# Fitting a minibinder to nuclear transport factor 2-like

How can a small protein cover greasy side chains while satisfying the polar and charged groups among them? This site on nuclear transport factor 2-like, from Styela clava, poses that problem across helices and a neighbouring strand. Every structure and binding outcome here comes from computation, not experiment.

Target sequence: MANTERANEIGLQFSKFYYENFQNKSVIATLYVDSSCLTFEGQTFVSREKIMQKLKELPFKTVTHVVSTCDSQYIFGADGEAVLVTVNGQMKTDDDAPHGFNQTFVLSAVGSSYAISNEIFRLSLHQA

Starting binder: KLIIIFYPLKDKNGNLPPSFVVLDADDEEKIKKFFEELKKILGEEDFEKVKKIFEKKLEEVKSQ

This is the structural model for those sequences.
């Protein structure tokens, strides 16, 4: 657990970058690799190409994210090169009311960098 | 102590290398290896952009 603070710093900086650049799809594409796996509201997409196609098809012109919580851990049993990042927040699309969301990332080492190897996204519309 | 760099650039072959980099400011050997590899895959202009980002972030870490 000597690296708990390091994992949290990585996750916070990653989530800040991800949401600040979310609408720039050419930039966001650089975070995925061909083996990346996104589950978006229960539907699974594999590869950078398929994931980016899904994100480009989302039915809004503008979006703003506010991160409420961001928790991160180095993953148990990994080579110490993967970081689990869990985000809860609010997102506001176009002129709609804000919606809660949960998003989880696994950041895995690829050479000297990290890439998103796994990702799960859900709107928090019916949590109680 | 961490230096986190995002460089969303295509390499010389048109590929998109993973753009999210985490470096320990105290790990000089790893930093050297990173820039050696980066120089091989980026053009000179793009390499200098990443180098400037690193130098700015290193200065910020040192001033803390």

Residues belong to the binder unless marked as the target's. Each design modifies the template, the best binder so far.

## Design 1

Is changing phenylalanine 6 to valine, tyrosine 7 to glutamate and proline 8 to leucine a downgrade?

Yes, a large predicted downgrade. Originally, Phe6 on the first strand meets target Phe17, Val27 and Leu31, while Pro8 meets target Val27 and Thr30. The variant cannot be placed reliably, so lost hydrophobic coverage is only a possible cause.

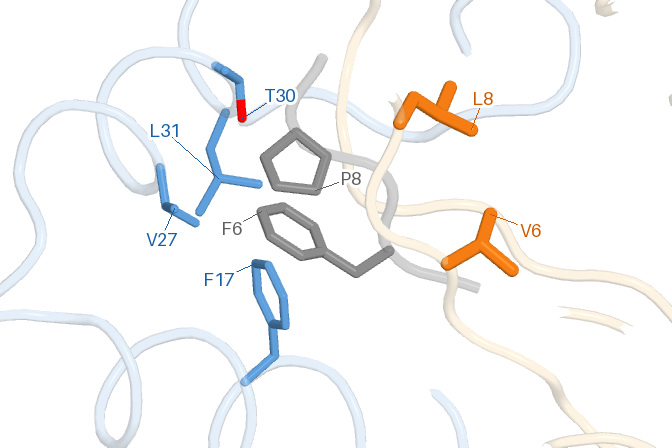
Phenylalanine 6 to valine and proline 8 to leucine (old gray, new orange), with target Phe17, Val27, Thr30 and Leu31 (blue). Only one of the repeated predictions is pictured each time, with dashes for its possible hydrogen bonds; the description keeps to bonds found in a majority of the models.

## Design 2

After phenylalanine 6 to histidine, proline 8 to asparagine and lysine 62 to leucine, does binding go down?

No, predicted binding rises, and this becomes the template. His6 still touches target Phe17 and Val27, gives up target Leu31 and hydrogen-bonds to target Thr30. Asn8 bonds to target Ser26, while Leu62 makes no lasting contact. The new polar pairings may outweigh Ser19's lost bonds to target Thr30.

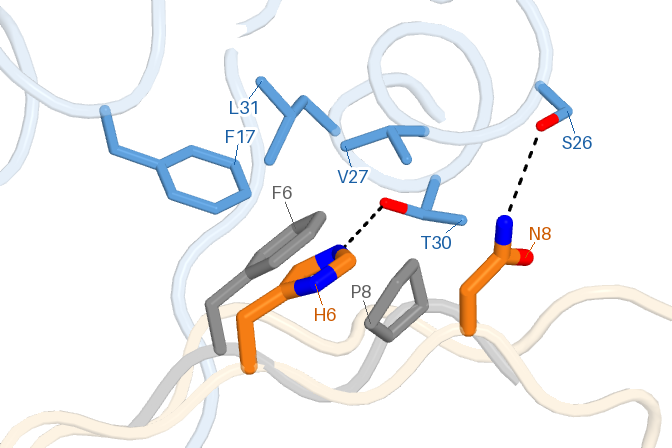
Phenylalanine 6 to histidine and proline 8 to asparagine, with target Phe17, Ser26 and Thr30.

## Design 3

Do aspartate 24 to glutamate and lysine 57 to arginine strengthen the binder's hold?

Yes, the modelled hold strengthens, and both carry forward. On the second strand, Glu24 keeps the salt bridge to target Arg6 and now also lies against it, plausibly through its extra methylene. Helical Arg57 only grazes target Gln13.

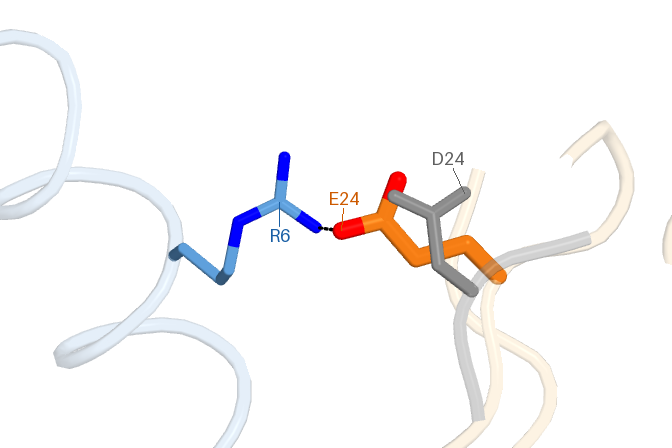
Aspartate 24 to glutamate, with target Arg6.

## Design 4

How do leucine 16 to valine and glutamate 24 to glutamine affect recognition?

Predicted recognition suffers greatly. The shorter Val16, in a loop, no longer reaches target Ala29, and neutral Gln24 replaces the salt bridge to target Arg6 with a hydrogen bond. Either loss could matter.

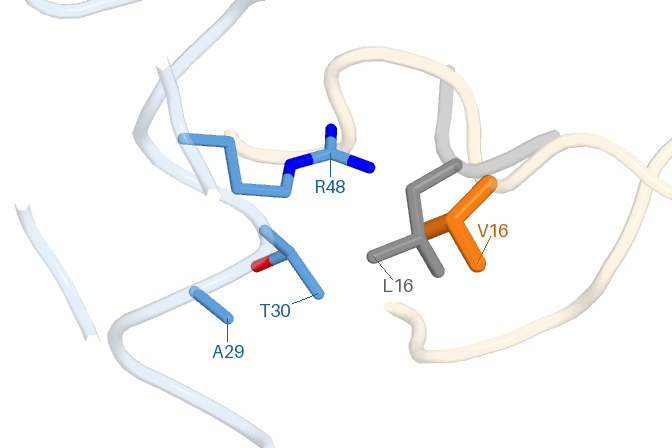
Leucine 16 to valine, with target Ala29, Thr30 and Arg48.

## Design 5

Should histidine 6 to tryptophan, leucine 16 to tyrosine and valine 22 to serine count as a downgrade?

Yes, a severe predicted one, with no dependable placement. Larger rings may crowd the region around target Thr30, and serine removes a greasy side chain that covers target Ile10 and Tyr114.

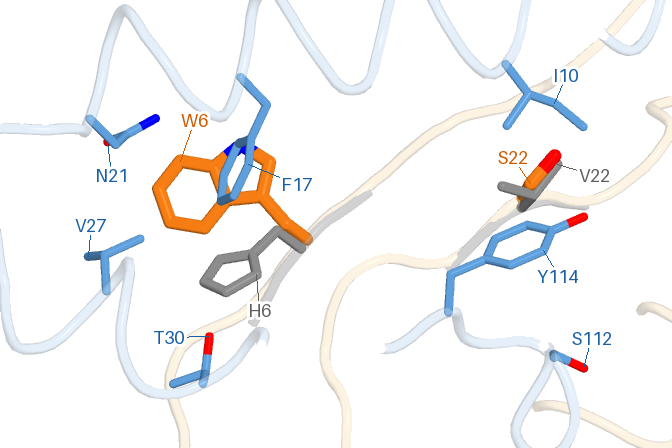
Histidine 6 to tryptophan and valine 22 to serine, with target Ile10, Phe17, Thr30 and Tyr114.

## Design 6

Does binding fall after leucine 16 to methionine and proline 18 to valine?

Yes, computed binding falls steeply. Met16 stops resting against target Ala29 and Arg48, while Val18 shifts from target Val110 to target Ser113 and Ala115. Both loop positions keep their backbone hydrogen bonds, suggesting a problem of side-chain fit or lost proline rigidity.

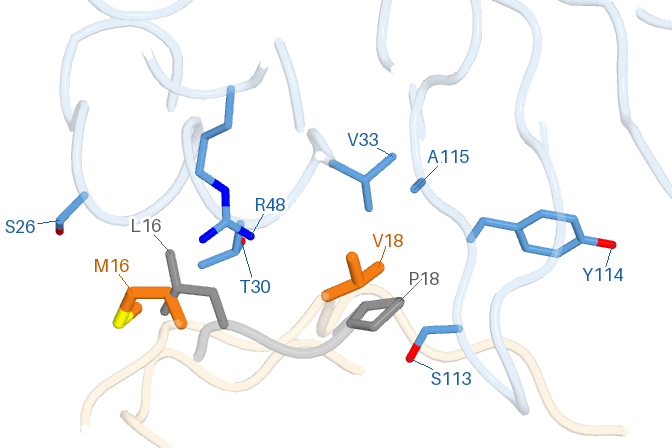
Proline 18 to valine and leucine 16 to methionine, with target Thr30, Arg48, Ser113 and Ala115.

## Design 7

Do leucine 2 to phenylalanine, leucine 16 to methionine and phenylalanine 20 to tyrosine tighten binding?

No, predicted binding becomes much weaker. Phe2 gains target Ile10 and Tyr20 gains target Leu31, but Met16 loses target Ala29. Val22 also loses target Ile10 and its backbone bond to target Ser112, so added bulk may displace the second strand.

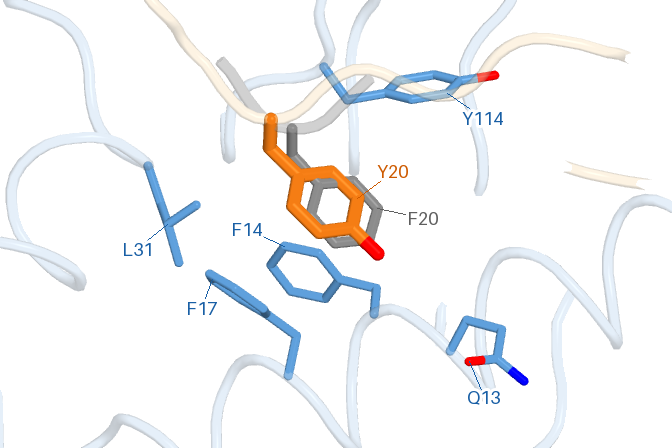
Phenylalanine 20 to tyrosine, with target Phe14, Phe17, Leu31 and Tyr114.

## Design 8

What do histidine 6 to phenylalanine and glutamate 24 to aspartate do to recognition?

Modelled recognition suffers badly. These reversions remove the hydrogen bond to target Thr30 and the close fit against target Arg6, although the salt bridge survives. At least one of His6 and Glu24 therefore appears important.

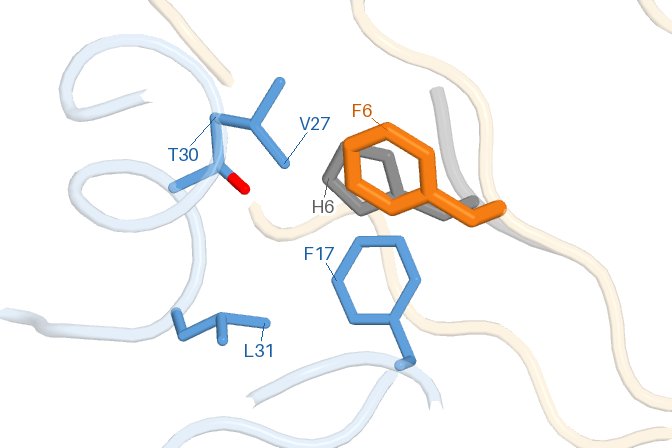
Histidine 6 to phenylalanine, with target Phe17, Val27 and Thr30.

## Design 9

Is histidine 6 to phenylalanine with leucine 16 to phenylalanine a step down?

Yes, a large one in the prediction. Phe6 meets target Phe14 and Phe17 but cannot hydrogen-bond to target Thr30, and position 16 loses its backbone bond to target Arg48. Aromatic surface apparently fails to replace these polar anchors.

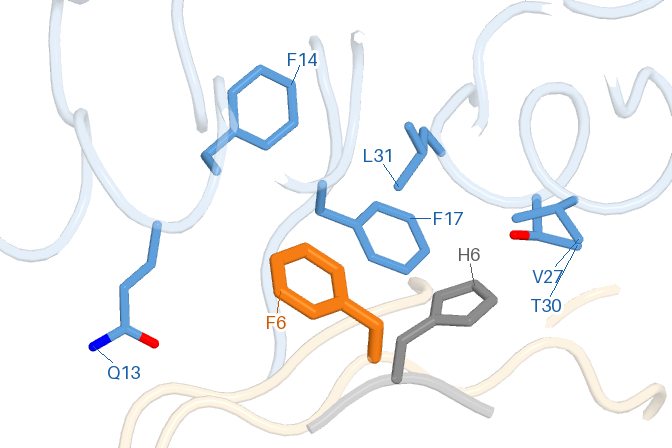
Histidine 6 to phenylalanine, with target Phe14, Phe17 and Thr30.

## Design 10

After leucine 16 to asparagine, valine 22 to tyrosine and glutamate 24 to valine, does binding drop?

Yes, expected binding drops sharply. Asn16 retains only the backbone bond to target Arg48, and Val24 cannot form a salt bridge with target Arg6. Tyr22 gains a hydrogen bond to target Tyr114 but loses backbone pairing with target Ser112.

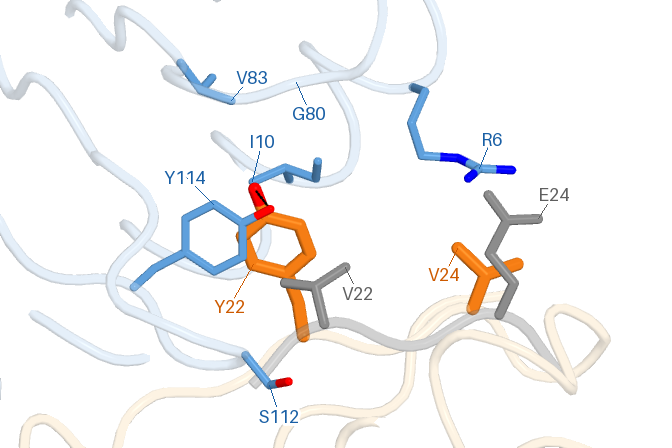
Valine 22 to tyrosine and glutamate 24 to valine, with target Arg6, Ile10 and Tyr114.

## Design 11

Do leucine 16 to methionine, glutamate 24 to arginine and phenylalanine 34 to tyrosine strengthen the hold?

No, the predicted hold is far weaker. Arg24 puts positive charge where glutamate pairs with target Arg6, so repulsion is plausible, but the modelled arrangement is too uncertain to confirm it.

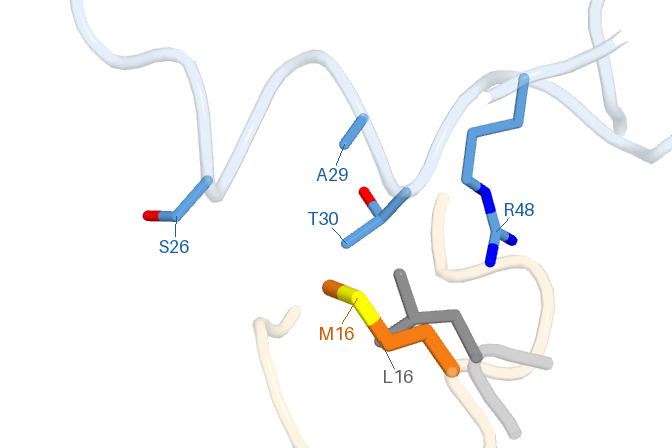
Leucine 16 to methionine, with target Ala29, Thr30 and Arg48.

## Design 12

How does recognition respond to isoleucine 5 to phenylalanine, lysine 40 to glutamate and glycine 43 to glutamate?

Predicted recognition improves, making this the template. None of these positions touches the target steadily, before or after. Elsewhere, Ile4 gains target Ile10 and Asn8 loses its bond to target Ser26. The contacts leave the gain unexplained, though effects on folding or overall charge are possible.

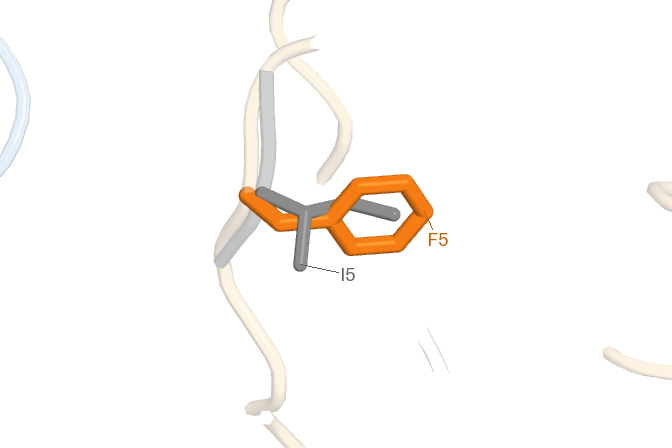
Isoleucine 5 to phenylalanine, with no target residue near enough to draw.

## Design 13

Are leucine 16 to isoleucine and phenylalanine 20 to methionine a downgrade?

Yes, a large computed downgrade. Ile16 keeps leucine's partners, but Met20 leaves target Phe17 for target Leu31 and Tyr114, and Val22's backbone bond to target Ser112 disappears. A flexible chain may seat this strand less well than a phenyl ring.

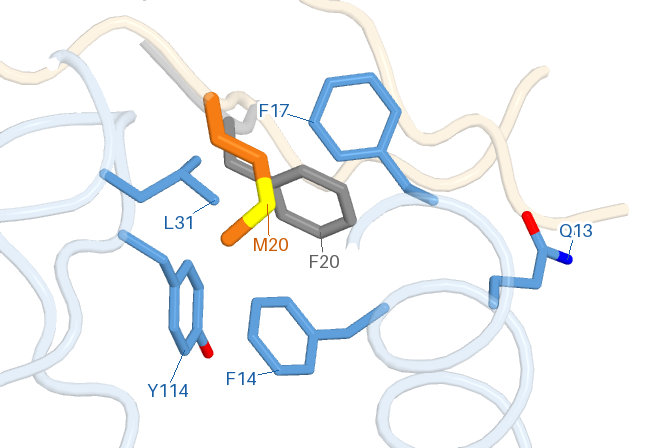
Phenylalanine 20 to methionine, with target Phe14, Phe17, Leu31 and Tyr114.

## Design 14

Does binding decline with leucine 2 to glutamine and isoleucine 4 to glutamine?

Yes, predicted binding declines greatly. Gln2 hydrogen-bonds to target Glu9, but both first-strand positions abandon target Ile10. Polar amides probably cover that hydrocarbon side chain poorly.

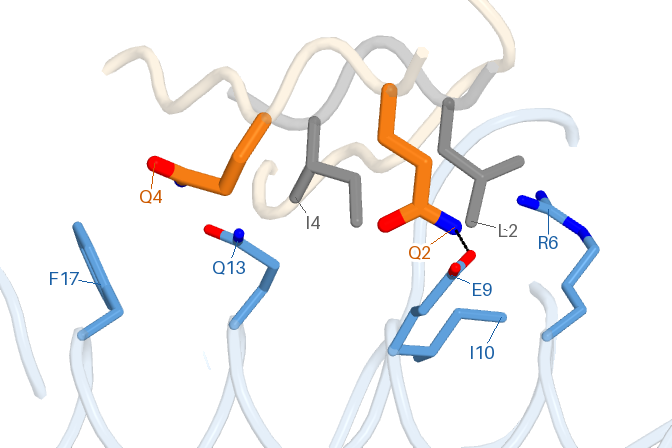
Leucine 2 to glutamine and isoleucine 4 to glutamine, with target Glu9, Ile10 and Gln13.

## Design 15

Do serine 19 to glycine, alanine 25 to aspartate and phenylalanine 47 to tyrosine strengthen binding?

No, predicted binding stays roughly level, and the template is unchanged. Gly19 forms a backbone bond with target Thr30, which serine only brushes, while the other positions stay out of steady contact. An added hydrogen bond need not bring a net gain.

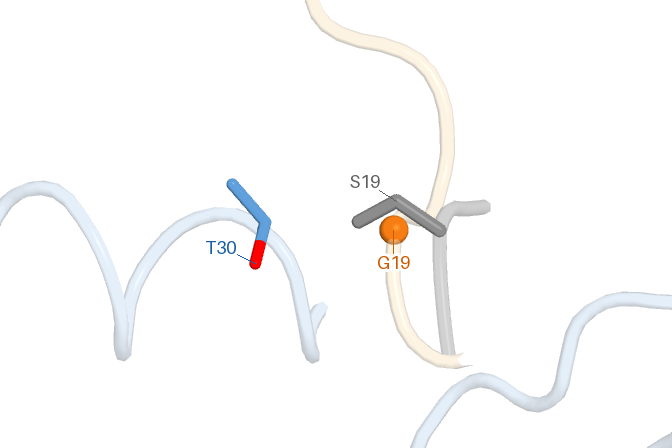
Serine 19 to glycine, with target Thr30.

## Design 16

What happens to recognition with isoleucine 4 to leucine and histidine 6 to glutamine?

Computed recognition suffers heavily. Gln6 preserves histidine's contacts with target Phe17 and Thr30, hydrogen bond included, while Leu4 loses target Ile10. That bond alone seems insufficient: the ring at position 6 or the branching at position 4 may also matter.

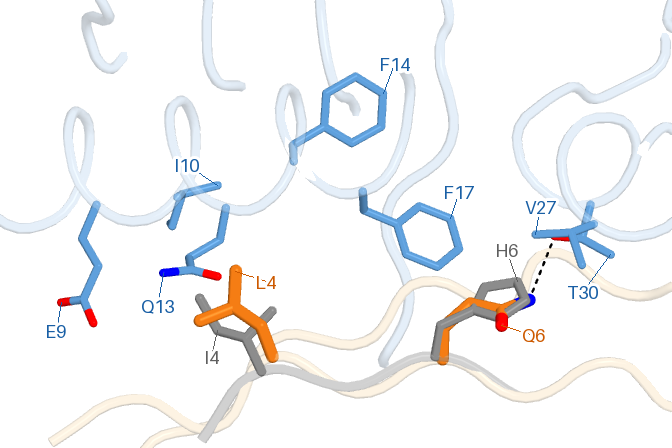
Histidine 6 to glutamine and isoleucine 4 to leucine, with target Ile10, Phe17 and Thr30.

## Design 17

Is histidine 6 to phenylalanine with lysine 30 to arginine a downgrade?

Yes, a large predicted one. Phe6 gains target Val27 but forfeits the hydrogen bond to target Thr30, while binder Arg30 bonds to the backbone of target Gly111. Designs 8 and 9 also cast suspicion on removing histidine, though none isolates it.

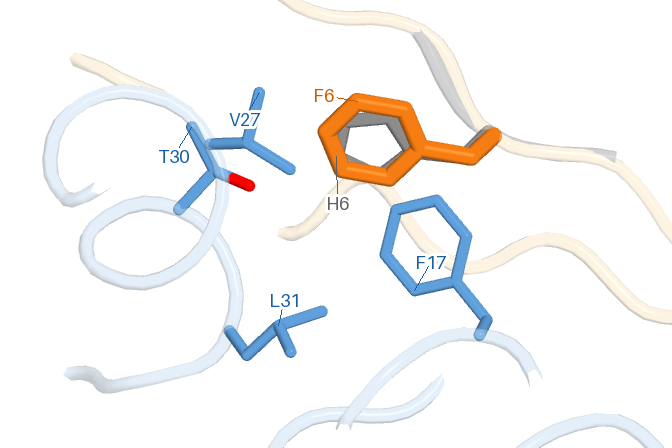
Histidine 6 to phenylalanine, with target Phe17, Val27 and Thr30.

## Design 18

After phenylalanine 20 to leucine, glutamate 24 to glutamine and phenylalanine 34 to methionine, does binding go down?

Yes, modelled binding falls a long way. Leu20 still meets target Phe14 and Phe17, and Met34 settles against target Ser112, but Gln24 scarcely reaches target Arg6. Losing the salt bridge or the ring at position 20 could be responsible.

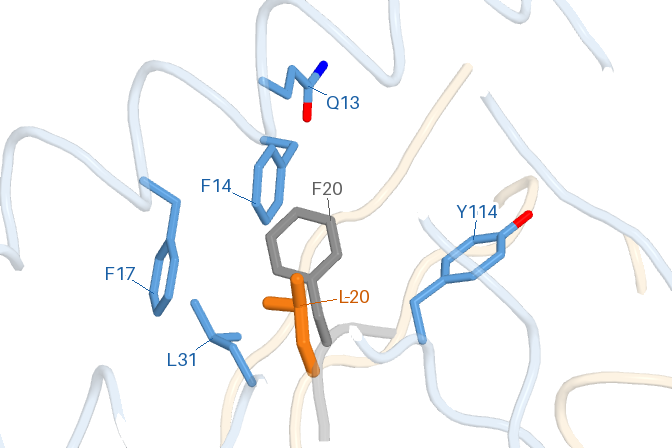
Phenylalanine 20 to leucine, with target Phe14, Phe17 and Leu31.

## Design 19

Do leucine 16 to isoleucine, valine 21 to leucine and arginine 57 to asparagine strengthen the hold?

No, the predicted hold weakens. Leu21 adds contact with target Ser113, but Ile16 loses the backbone bond to target Arg48, and Asn57 loses a faint touch on target Gln13. Ile16 keeps that bond in design 13, so isoleucine alone may not explain its loss.

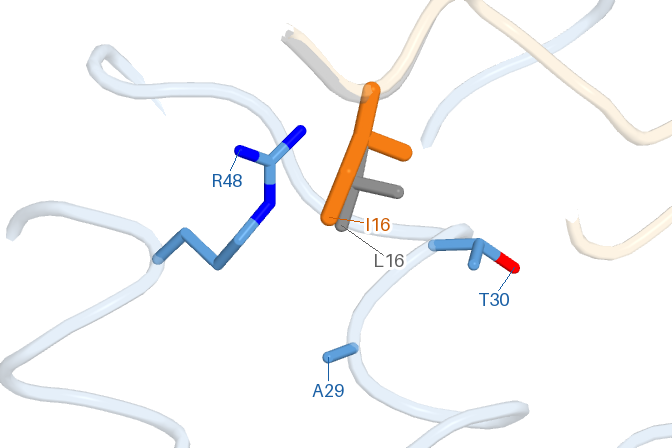
Leucine 16 to isoleucine, with target Ala29, Thr30 and Arg48.

## What this target wants

Design 12 is the best overall, predicted to be far better than the start, with a confidently modelled interface. It combines the substitutions of designs 2, 3 and 12.

Final binder: KLIIFHYNLKDKNGNLPPSFVVLEADDEEKIKKFFEELKEILEEEDFEKVKKIFEKRLEEVLSQ

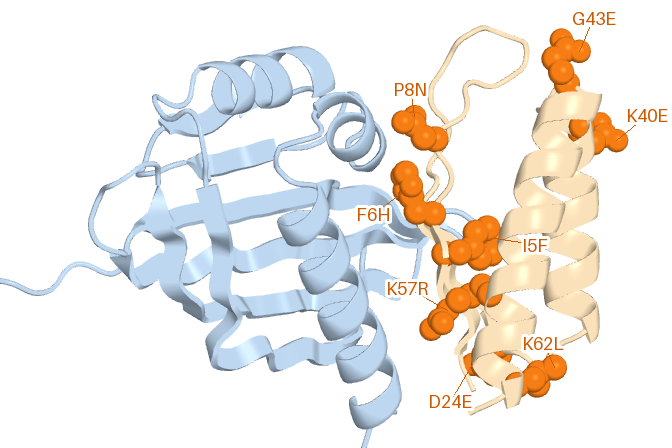
The final complex, with target pale blue, binder pale orange and side chains that differ from the start as orange spheres.

On the first strand, the predictions favor hydrophobic Leu2 and Ile4 over target Ile10, and His6, a compact polar ring that touches target Phe17 and hydrogen-bonds to target Thr30. In the loop, they favor Leu16 against target Thr30 and Arg48, and Pro18 against target Val110. On the second strand, they favor Phe20's plain ring beside target Phe14 and Phe17, small hydrophobic Val22, backbone pairing with target Ser112 and Tyr114, and Glu24's long acidic side chain at target Arg6.

They disfavor designs that replace Leu16 or His6, enlarge the interface's hydrophobic side chains or make them polar, or remove the negative charge at position 24. Because substitutions always come in groups here, each preference remains an inference.